User: How does an antibody grip a site that mixes greasy side chains, charges of both signs and exposed backbone? The target is a bacterial YcfA family protein.

Target: MNWPSVKARQVLAALFRLGWVEIRQCGSHKTLARTGWPNYIWAFSDGDELGRKMLSRIAKHTGLTPEDL

Starting Fv: VH: QVQLVQSGAEVKKPGASVKVSCKASGYTFTLSNIHWVRQAPGQGLEWMGRINALLGYTKYAPRLQDRVTMTRDTSTSTVYMELSSLRSEDTAVYYCAREIFTDYGSKWYWGQGTTVTVSS VL: DVVMTQSPLSLPVTLGQPASISCKSSQSLQSSMGTNFLNWFQQRPGQSPRRLIYEASNRDSGVPDRFSGSGSGTDFTLKISRVEAEDVGVYYCMQSYQATLTFGQGTRLEIK

Predicted starting complex, target first:
Amino acid sequence: MNWPSVKARQVLAALFRLGWVEIRQCGSHKTLARTGWPNYIWAFSDGDELGRKMLSRIAKHTGLTPEDL
Amino acid sequence: QVQLVQSGAEVKKPGASVKVSCKASGYTFTLSNIHWVRQAPGQGLEWMGRINALLGYTKYAPRLQDRVTMTRDTSTSTVYMELSSLRSEDTAVYYCAREIFTDYGSKWYWGQGTTVTVSS
Amino acid sequence: DVVMTQSPLSLPVTLGQPASISCKSSQSLQSSMGTNFLNWFQQRPGQSPRRLIYEASNRDSGVPDRFSGSGSGTDFTLKISRVEAEDVGVYYCMQSYQATLTFGQGTRLEIK
């Protein structure tokens, strides 16, 4: 619920800590995979600032919580 | 072809530690998570934890987190699981399982299992 | 943390007859996007486990179509439409919703 504003690089690192694995990269797009979850396309540049609305959408697809940041 | 080959059987005394290895071949080692799952005689499967092959991040089952350590060596494509302060209840077959991800889901490959016997 | 409870724990079945195994979780395995993070594994006697079903209802490649999974939320079922001799073994559900994975206690399927 309490989403900070953070850089995309920091969010991606949190996803890796949750068990997501980068399985492919095409340009700036990464395909991420996790046990039992559908694959997720990561299309953010490392320096993008992600706010509450976007972090909430990422959470729905990835299982990310504010505590993981 | 994907293969996981585990180290051989171990017999240990209570209080000791055991370190089981799991060497992976076939497919890029770093594009996977390696899980460890154990099975006591006549019992079900217990997930112990997993390690990310590239980055080394681990997650352990809460019951075991005080005693289990997982590491990997990317140069040899090998993962290790070490369990300390062994008890007779730790007698089990220990499996490594490699999860390889594709665009259409994942594939699971299992090692042959390593029997660890803890007795006095 | 998520407890997975299977029933029955022992399931004798006549060859050619259907079999059904229940798995219940202590909390919902369904995401806000509707995906159910429930998996089924089979362990034949003397062998390592193999996955049969992922996301509650998707068969893994190479798994015969007599195996099907269903359910959502906290209640899940594995069905075998016509049991064959090769289906003997122990069946486990496993949740993958949380980063900590947990298995059910297993259901031993036997031919009677």
């Amino acid at each position: 619920m309490n989403w900070p504003s953070v850089k995309a690089r920091q969010v991606l690192a949190a996803l890796f800590r949750l068990g997501w694995v980068e399985i492919r990269q095409c340009g700036s797009h990464k395909t991420l995979a996790r046990t039992g979850w559908p694959n997720y396309i990561w299309a953010f540049s490392d320096g993008d600032e992600l706010g509450r609305k976007m972090l909430s959408r990422i959470a729905k697809h990835t299982g990310l919580t504010p505590e993981d940041l | 072809q994907v293969q996981l080959v585990q180290s051989g059987a171990e017999v240990k005394k209570p209080g000791a530690s055991v370190k089981v290895s799991c060497k992976a071949s076939g497919y890029t080692f770093t594009l996977s998570n390696i899980h460890w799952v154990r099975q006591a005689p006549g019992q079900g499967l217990e997930w112990m934890g997993r390690i990310n092959a590239l980055l080394g991040y681990t997650k352990y089952a809460p019951r075991l987190q005080d005693r289990v350590t997982m590491t990997r060596d990317t140069s040899t494509s090998t993962v290790y699981m070490e369990l300390s302060s062994l008890r007779s209840e730790d007698t089990a077959v220990y499996y490594c399982a490699r999860e390889i991800f594709t665009d259409y889901g994942s594939k699971w490959y299992w090692g042959q299992g390593t029997t660890v016997t803890v007795s006095s | 943390d998520v407890v997975m409870t299977q029933s029955p724990l022992s399931l004798p079945v006549t060859l050619g007859q259907p079999a059904s195994i229940s798995c219940k979780s202590s909390q919902s395995l369904q995401s806000s996007m509707g995906t159910n993070f429930l998996n089924w594994f089979q362990q034949r006697p003397g062998q390592s486990p193999r996955r049969l079903i992922y996301e509650a209802s998707n068969r893994d490649s190479g798994v015969p179509d007599r195996f099907s999974g269903s359910g959502s939320g906290t209640d899940f079922t594995l069905k075998i439409s016509r049991v064959e001799a090769e289906d003997v073994g122990v069946y486990y559900c496993m949740q993958s919703y949380q980063a900590t994975l947990t298995f059910g206690q297993g259901t031993r399927l036997e031919i009677k």

Reply: It must cover the nonpolar patches while finding partners for polar groups that lose their water. The structures and binding effects discussed here are predicted, not measured. H: and L: mark the antibody's heavy and light chains, target residues have no prefix, and numbering runs sequentially along each chain. Each variant is built on, and compared with, the best design so far, the incumbent.

User: What does H:N33E + H:F101L do?

Reply: Predicted affinity falls sharply. Originally, H:Asn33 hydrogen-bonds to the Gly19 backbone, and H:Phe101 lies across Val21, Ile23, Ala33, Arg34 and Thr35. The variant has no reliable modelled placement, so its contacts are unknown, and neither swap can be singled out.

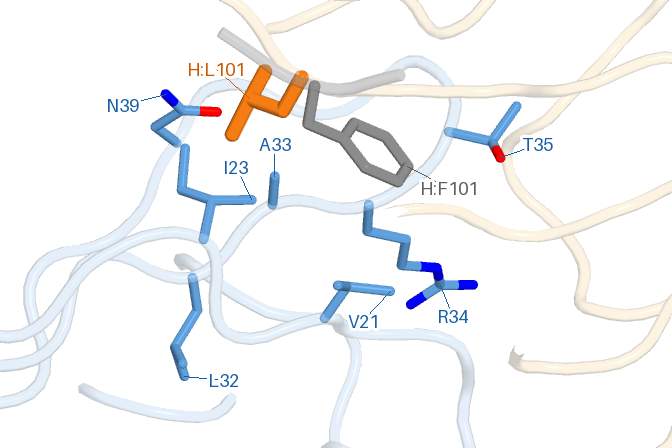
H:F101L overlaid on the incumbent's pose near Val21, Ile23 and Ala33, with the old side chain gray, the new one orange and target residues blue. Throughout, dashed lines are the polar contacts of just the one model drawn; the text counts only contacts that most of the models share.

User: What about L:S31N?

Reply: It is expected to help, and becomes the incumbent. The serine has no consistent partner, whereas asparagine hydrogen-bonds to the Lys60 backbone. Its longer side chain probably supplies the reach.

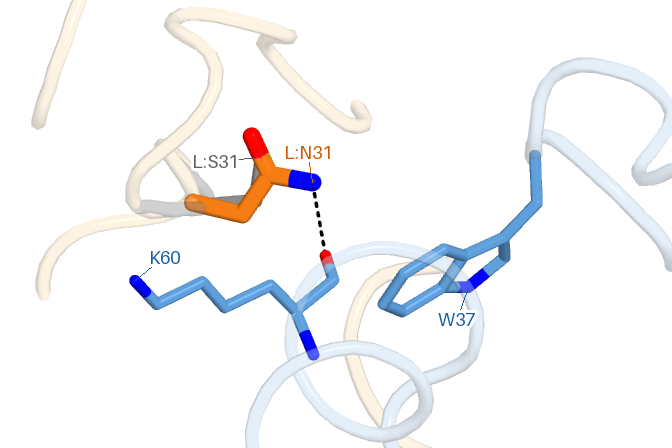
L:S31N beside Trp37 and Lys60.

User: And L:M33D, in the same loop?

Reply: The calculation disfavors it. L:Met33 rests against His61, while aspartate finds no lasting contact. L:Thr35 also leaves Pro38, although L:Ala99 meets Leu18. A flexible nonpolar chain seems to suit this spot better than a short, strongly hydrated acid.

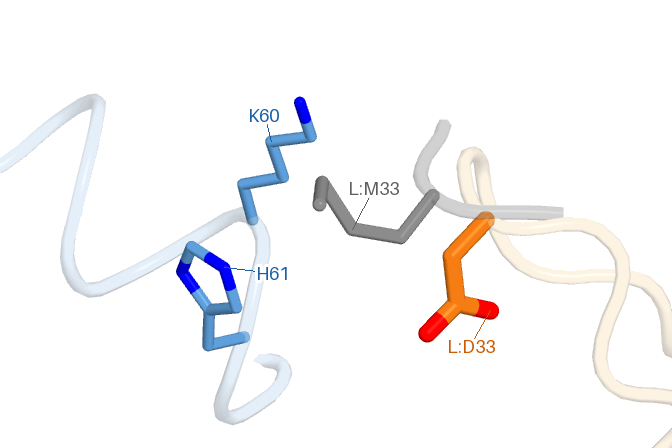
L:M33D near Lys60 and His61.

User: How does H:N33W fare?

Reply: It is predicted to destabilize the complex greatly, and no trustworthy pose emerges. The small amide that bonds to Gly19 gives way to a bulky indole, which plausibly cannot fit so close to the target backbone.

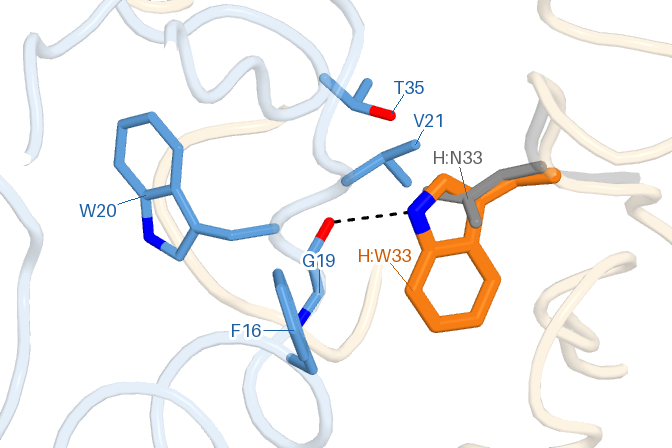
H:N33W with Gly19, Trp20 and Val21.

User: What happens with H:T102S?

Reply: Predicted affinity rises, and the swap is kept. Either residue in this CDR-H3 position bonds to Asn39 through its own backbone, and L:Thr35 loses touch with Pro38. These contacts do not explain the benefit of removing a methyl group.

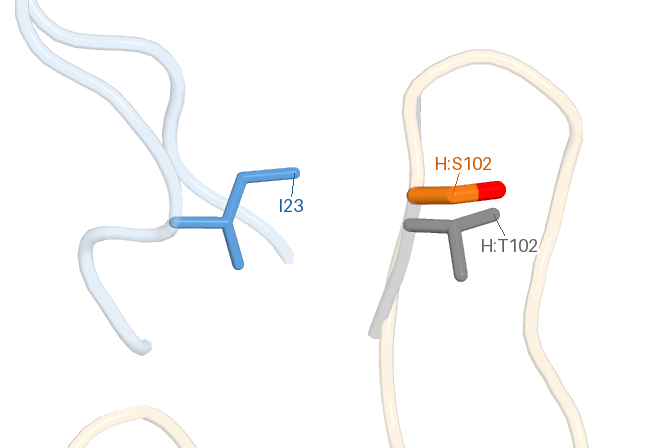
H:T102S near Ile23.

User: And H:W108L?

Reply: The predicted effect is neutral, so the incumbent stays. The tryptophan only grazes Thr35, and leucine makes no regular contact. Thr35 gains a hydrogen bond from H:His35 while parting from L:Ser96. The large ring appears to contribute little.

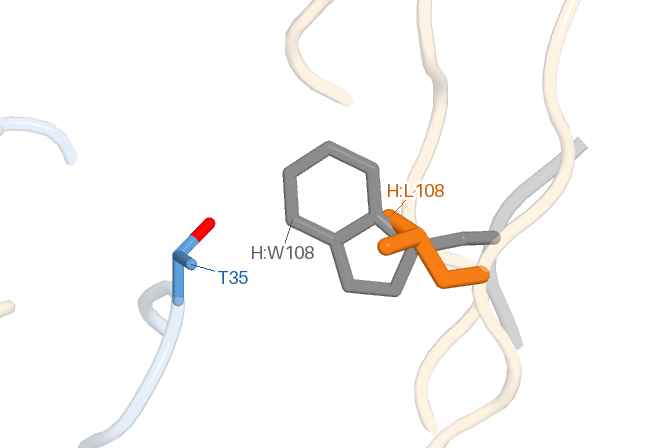
H:W108L near Thr35.

User: What does H:L54K do?

Reply: The calculation favors it, making it the incumbent. Leucine at this CDR-H2 position does not engage the target, while lysine brushes Glu22. Attraction between opposite charges is a reasonable explanation, though this model shows no salt bridge.

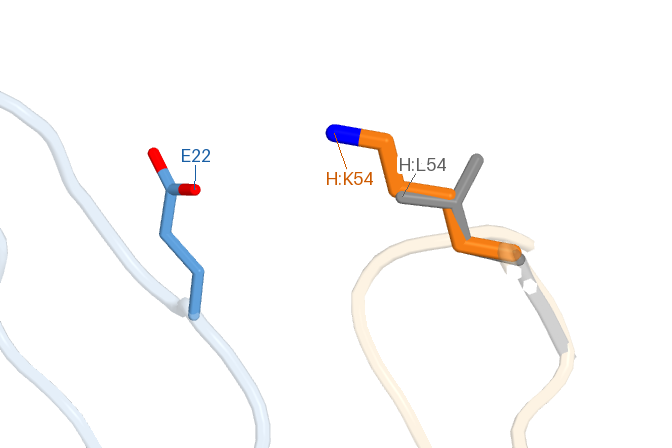
H:L54K beside Glu22.

User: How about H:F101V?

Reply: It is expected to hurt. In the incumbent, the ring spans Ile23, Ala33, Arg34 and Thr35, whereas valine reaches Val21 and Ala33. The neighboring H:Ser102 also loses its backbone bond to Asn39. Gains elsewhere, including a salt bridge from H:Lys54 to Glu22, apparently cannot replace the ring's broad coverage.

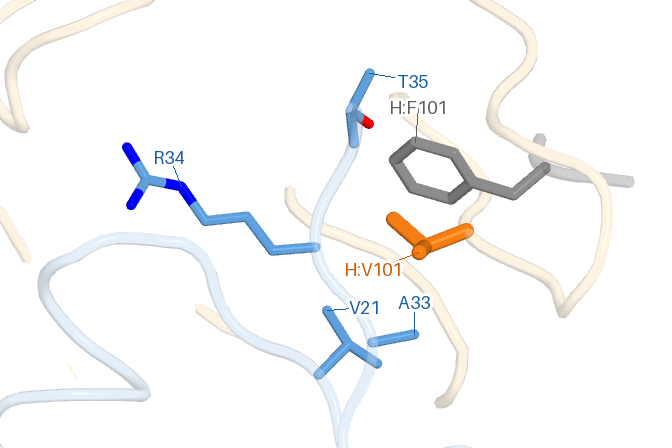
H:F101V with Val21, Ala33, Arg34 and Thr35, the incumbent overlaid on the variant's pose.

User: And H:L55P?

Reply: The predicted effect is strongly negative. Proline touches Phe16 as leucine does. H:Arg50 loses a bond to the Leu18 backbone, but H:His35 and H:Asn52 gain hydrogen bonds, so contacts alone hardly explain the drop. Proline restricts the backbone and lacks an amide hydrogen, which may strain CDR-H2.

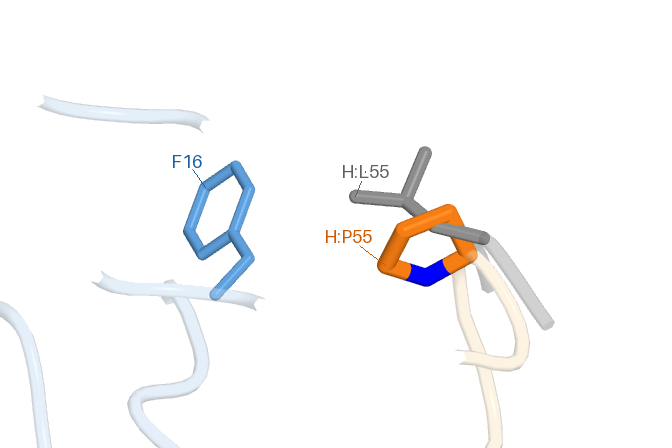
H:L55P beside Phe16.

User: What comes of H:S32R + H:R50G?

Reply: Predicted affinity falls steeply, with no dependable pose to inspect. In the incumbent, H:Ser32 skims Val21, and H:Arg50 bonds to the backbone of Arg17 and Leu18. Glycine cannot supply those side-chain bonds, and the new arginine may crowd the interface, but the two effects cannot be separated.

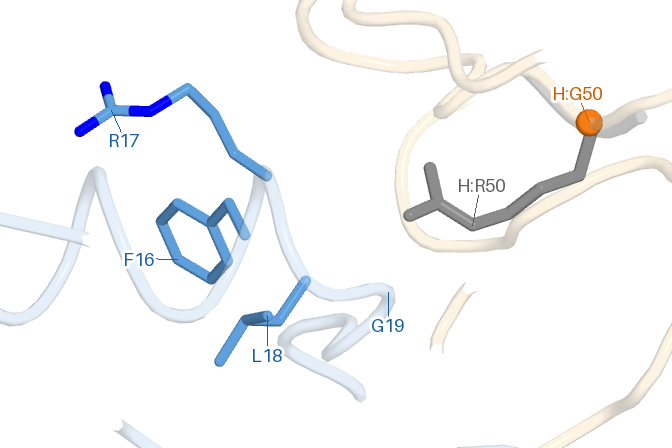
H:R50G overlaid on the incumbent's pose near Arg17, Leu18 and Gly19.

User: What about H:Y57W + L:Y97W?

Reply: Predicted affinity is about unchanged, and neither swap is kept. H:Trp57 retains the tyrosine's contacts with Phe16 and Arg17 and adds Ala13. L:Trp97 still leans on Trp37 and bonds to Arg34 through its own backbone. Tyrosine seems to offer enough aromatic surface already.

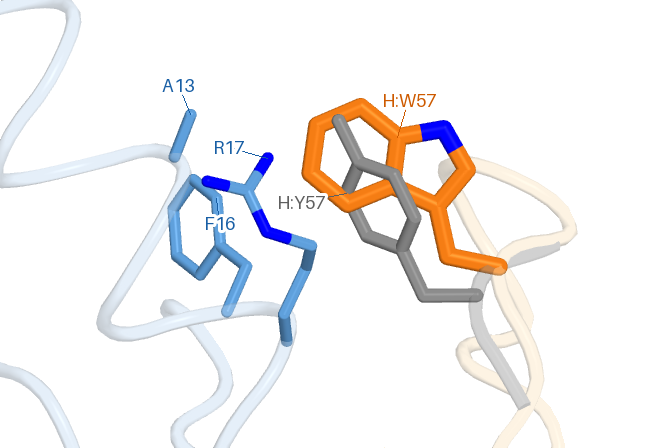
H:Y57W with Ala13, Phe16 and Arg17.

User: And L:F37L?

Reply: The calculation shows no clear preference, so the incumbent stands. Phenylalanine covers Gly36 and Trp37, while leucine keeps only Trp37. Its CDR-L1 neighbors make new contacts with Trp37, Pro38 and Lys60, which may compensate.

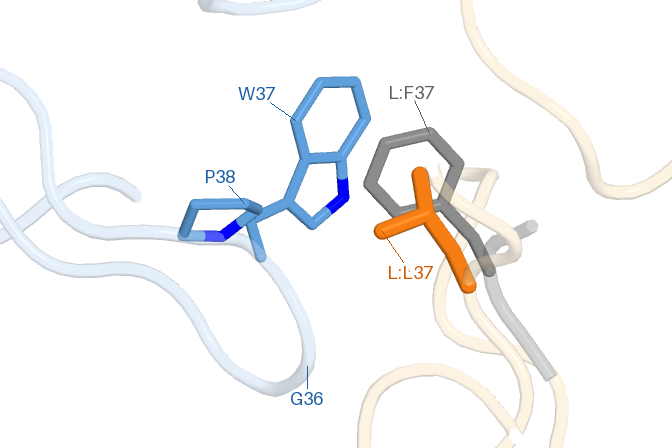
L:F37L beside Gly36, Trp37 and Pro38.

User: How does H:L55Y + L:T100S fare?

Reply: The pair is predicted to stabilize the complex, and both carry forward. H:Tyr55 takes over leucine's contact with Phe16, while neither L:Thr100 nor L:Ser100 holds onto the target. H:Lys54 now forms a salt bridge with Glu22, and CDR-L3 gains hydrogen bonds to Arg34 and Thr35. An aromatic partner may suit Phe16, but either swap could be responsible.

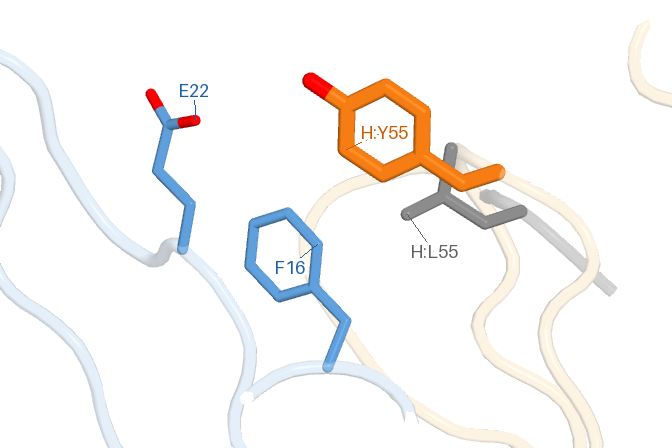
H:L55Y with Phe16 and Glu22.

User: What does H:N33Q + H:E99Q do?

Reply: It is expected to hurt. H:Gln33 preserves the Gly19 bond and presses against Gly19 and Val21. H:Gln99 loses the glutamate's hydrogen bond to Thr35, and H:Phe101 slips off Ile23 and Thr35. The cost could lie in the longer amide near Gly19, the weaker acceptor near Thr35, or both.

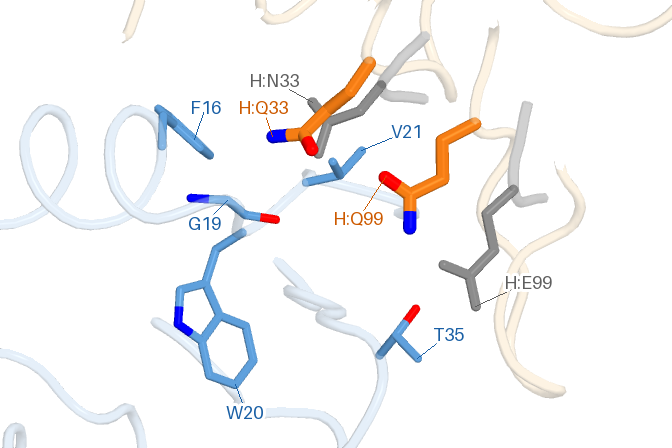
H:N33Q + H:E99Q with Gly19, Val21 and Thr35.

User: And H:I100L + L:F37A?

Reply: The predicted effect is positive, and this variant becomes the incumbent. Neither H:Ile100 nor H:Leu100 has a persistent target contact, and L:Ala37 gives up Gly36 and Trp37. CDR-H3 loses some packing against Ile23 and Thr35, but H:Asn52 now bonds to the Trp20 backbone and H:Tyr55 to Glu22. The interface may settle differently, though neither swap is isolated.

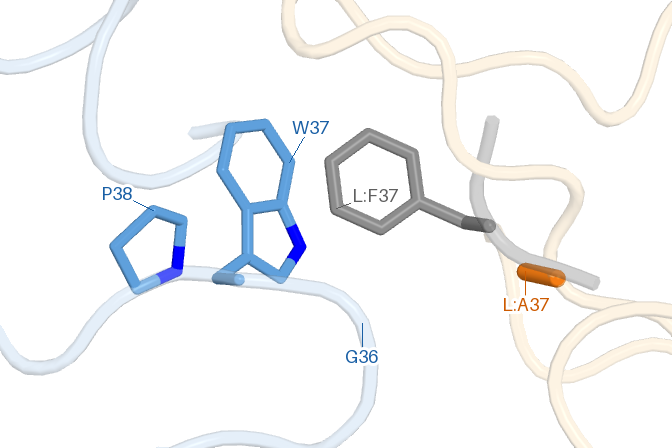
L:F37A near Gly36, Trp37 and Pro38.

User: What about H:Y55K + L:S32M?

Reply: The calculation strongly disfavors it. Lysine still touches Phe16 but lacks the tyrosine's hydrogen bonds to Glu22 and Lys30, and the H:Lys54 salt bridge disappears. L:Met32 replaces serine's bond to the Lys60 backbone with simple packing. Lost polar pairing probably matters, as might repulsion from Lys30, but each swap's share is unknown.

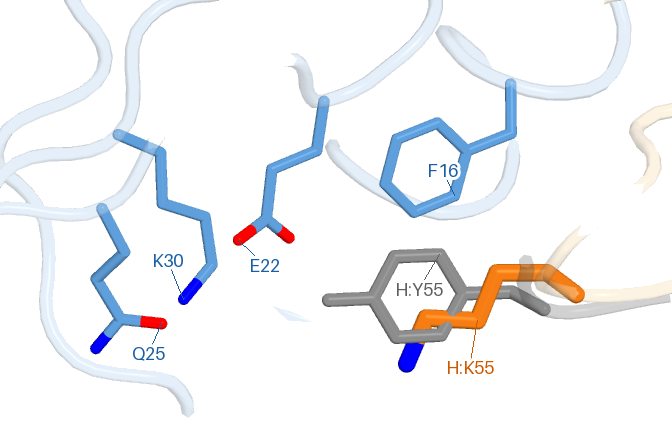
H:Y55K with Phe16, Glu22 and Lys30.

User: Which design comes out best?

Reply: The incumbent carrying H:L54K + H:L55Y + H:I100L + H:T102S + L:S31N + L:F37A + L:T100S, which the calculation strongly favors over the start.

Its sequence: VH: QVQLVQSGAEVKKPGASVKVSCKASGYTFTLSNIHWVRQAPGQGLEWMGRINAKYGYTKYAPRLQDRVTMTRDTSTSTVYMELSSLRSEDTAVYYCARELFSDYGSKWYWGQGTTVTVSS VL: DVVMTQSPLSLPVTLGQPASISCKSSQSLQNSMGTNALNWFQQRPGQSPRRLIYEASNRDSGVPDRFSGSGSGTDFTLKISRVEAEDVGVYYCMQSYQASLTFGQGTRLEIK

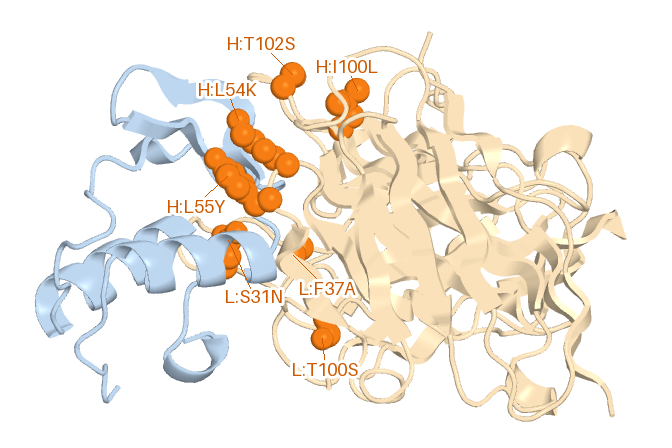
The whole final complex, with the target pale blue, the binder pale orange and side chains that differ from the start as orange spheres.

User: What does this target want from a binder?

Reply: The predictions favor polar side chains that meet its exposed backbone: a compact H:Asn33 at Gly19, H:Arg50 at Arg17, and L:Asn31 and L:Ser32, which in the final model reach Gly36 and Lys60 respectively. They favor nonpolar cover from a broad ring at H:Phe101, over Val21, Ala33 and Arg34, and from L:Met33 near His61. H:Tyr55 combines packing against Phe16 with hydrogen bonding, while H:Lys54 pairs with Glu22, H:Asp103 with Arg24 and H:Glu99 with Thr35.

The calculations argue against bulk in place of H:Asn33, a small substitute for H:Phe101, proline in place of H:Tyr55 and aspartate in place of L:Met33. Paired swaps also suggest caution about removing hydrogen-bonding side chains. Size alone earns little: enlarging H:Tyr57 and L:Tyr97 together brings no predicted gain, and the rings of H:Trp108 and L:Phe37 appear dispensable.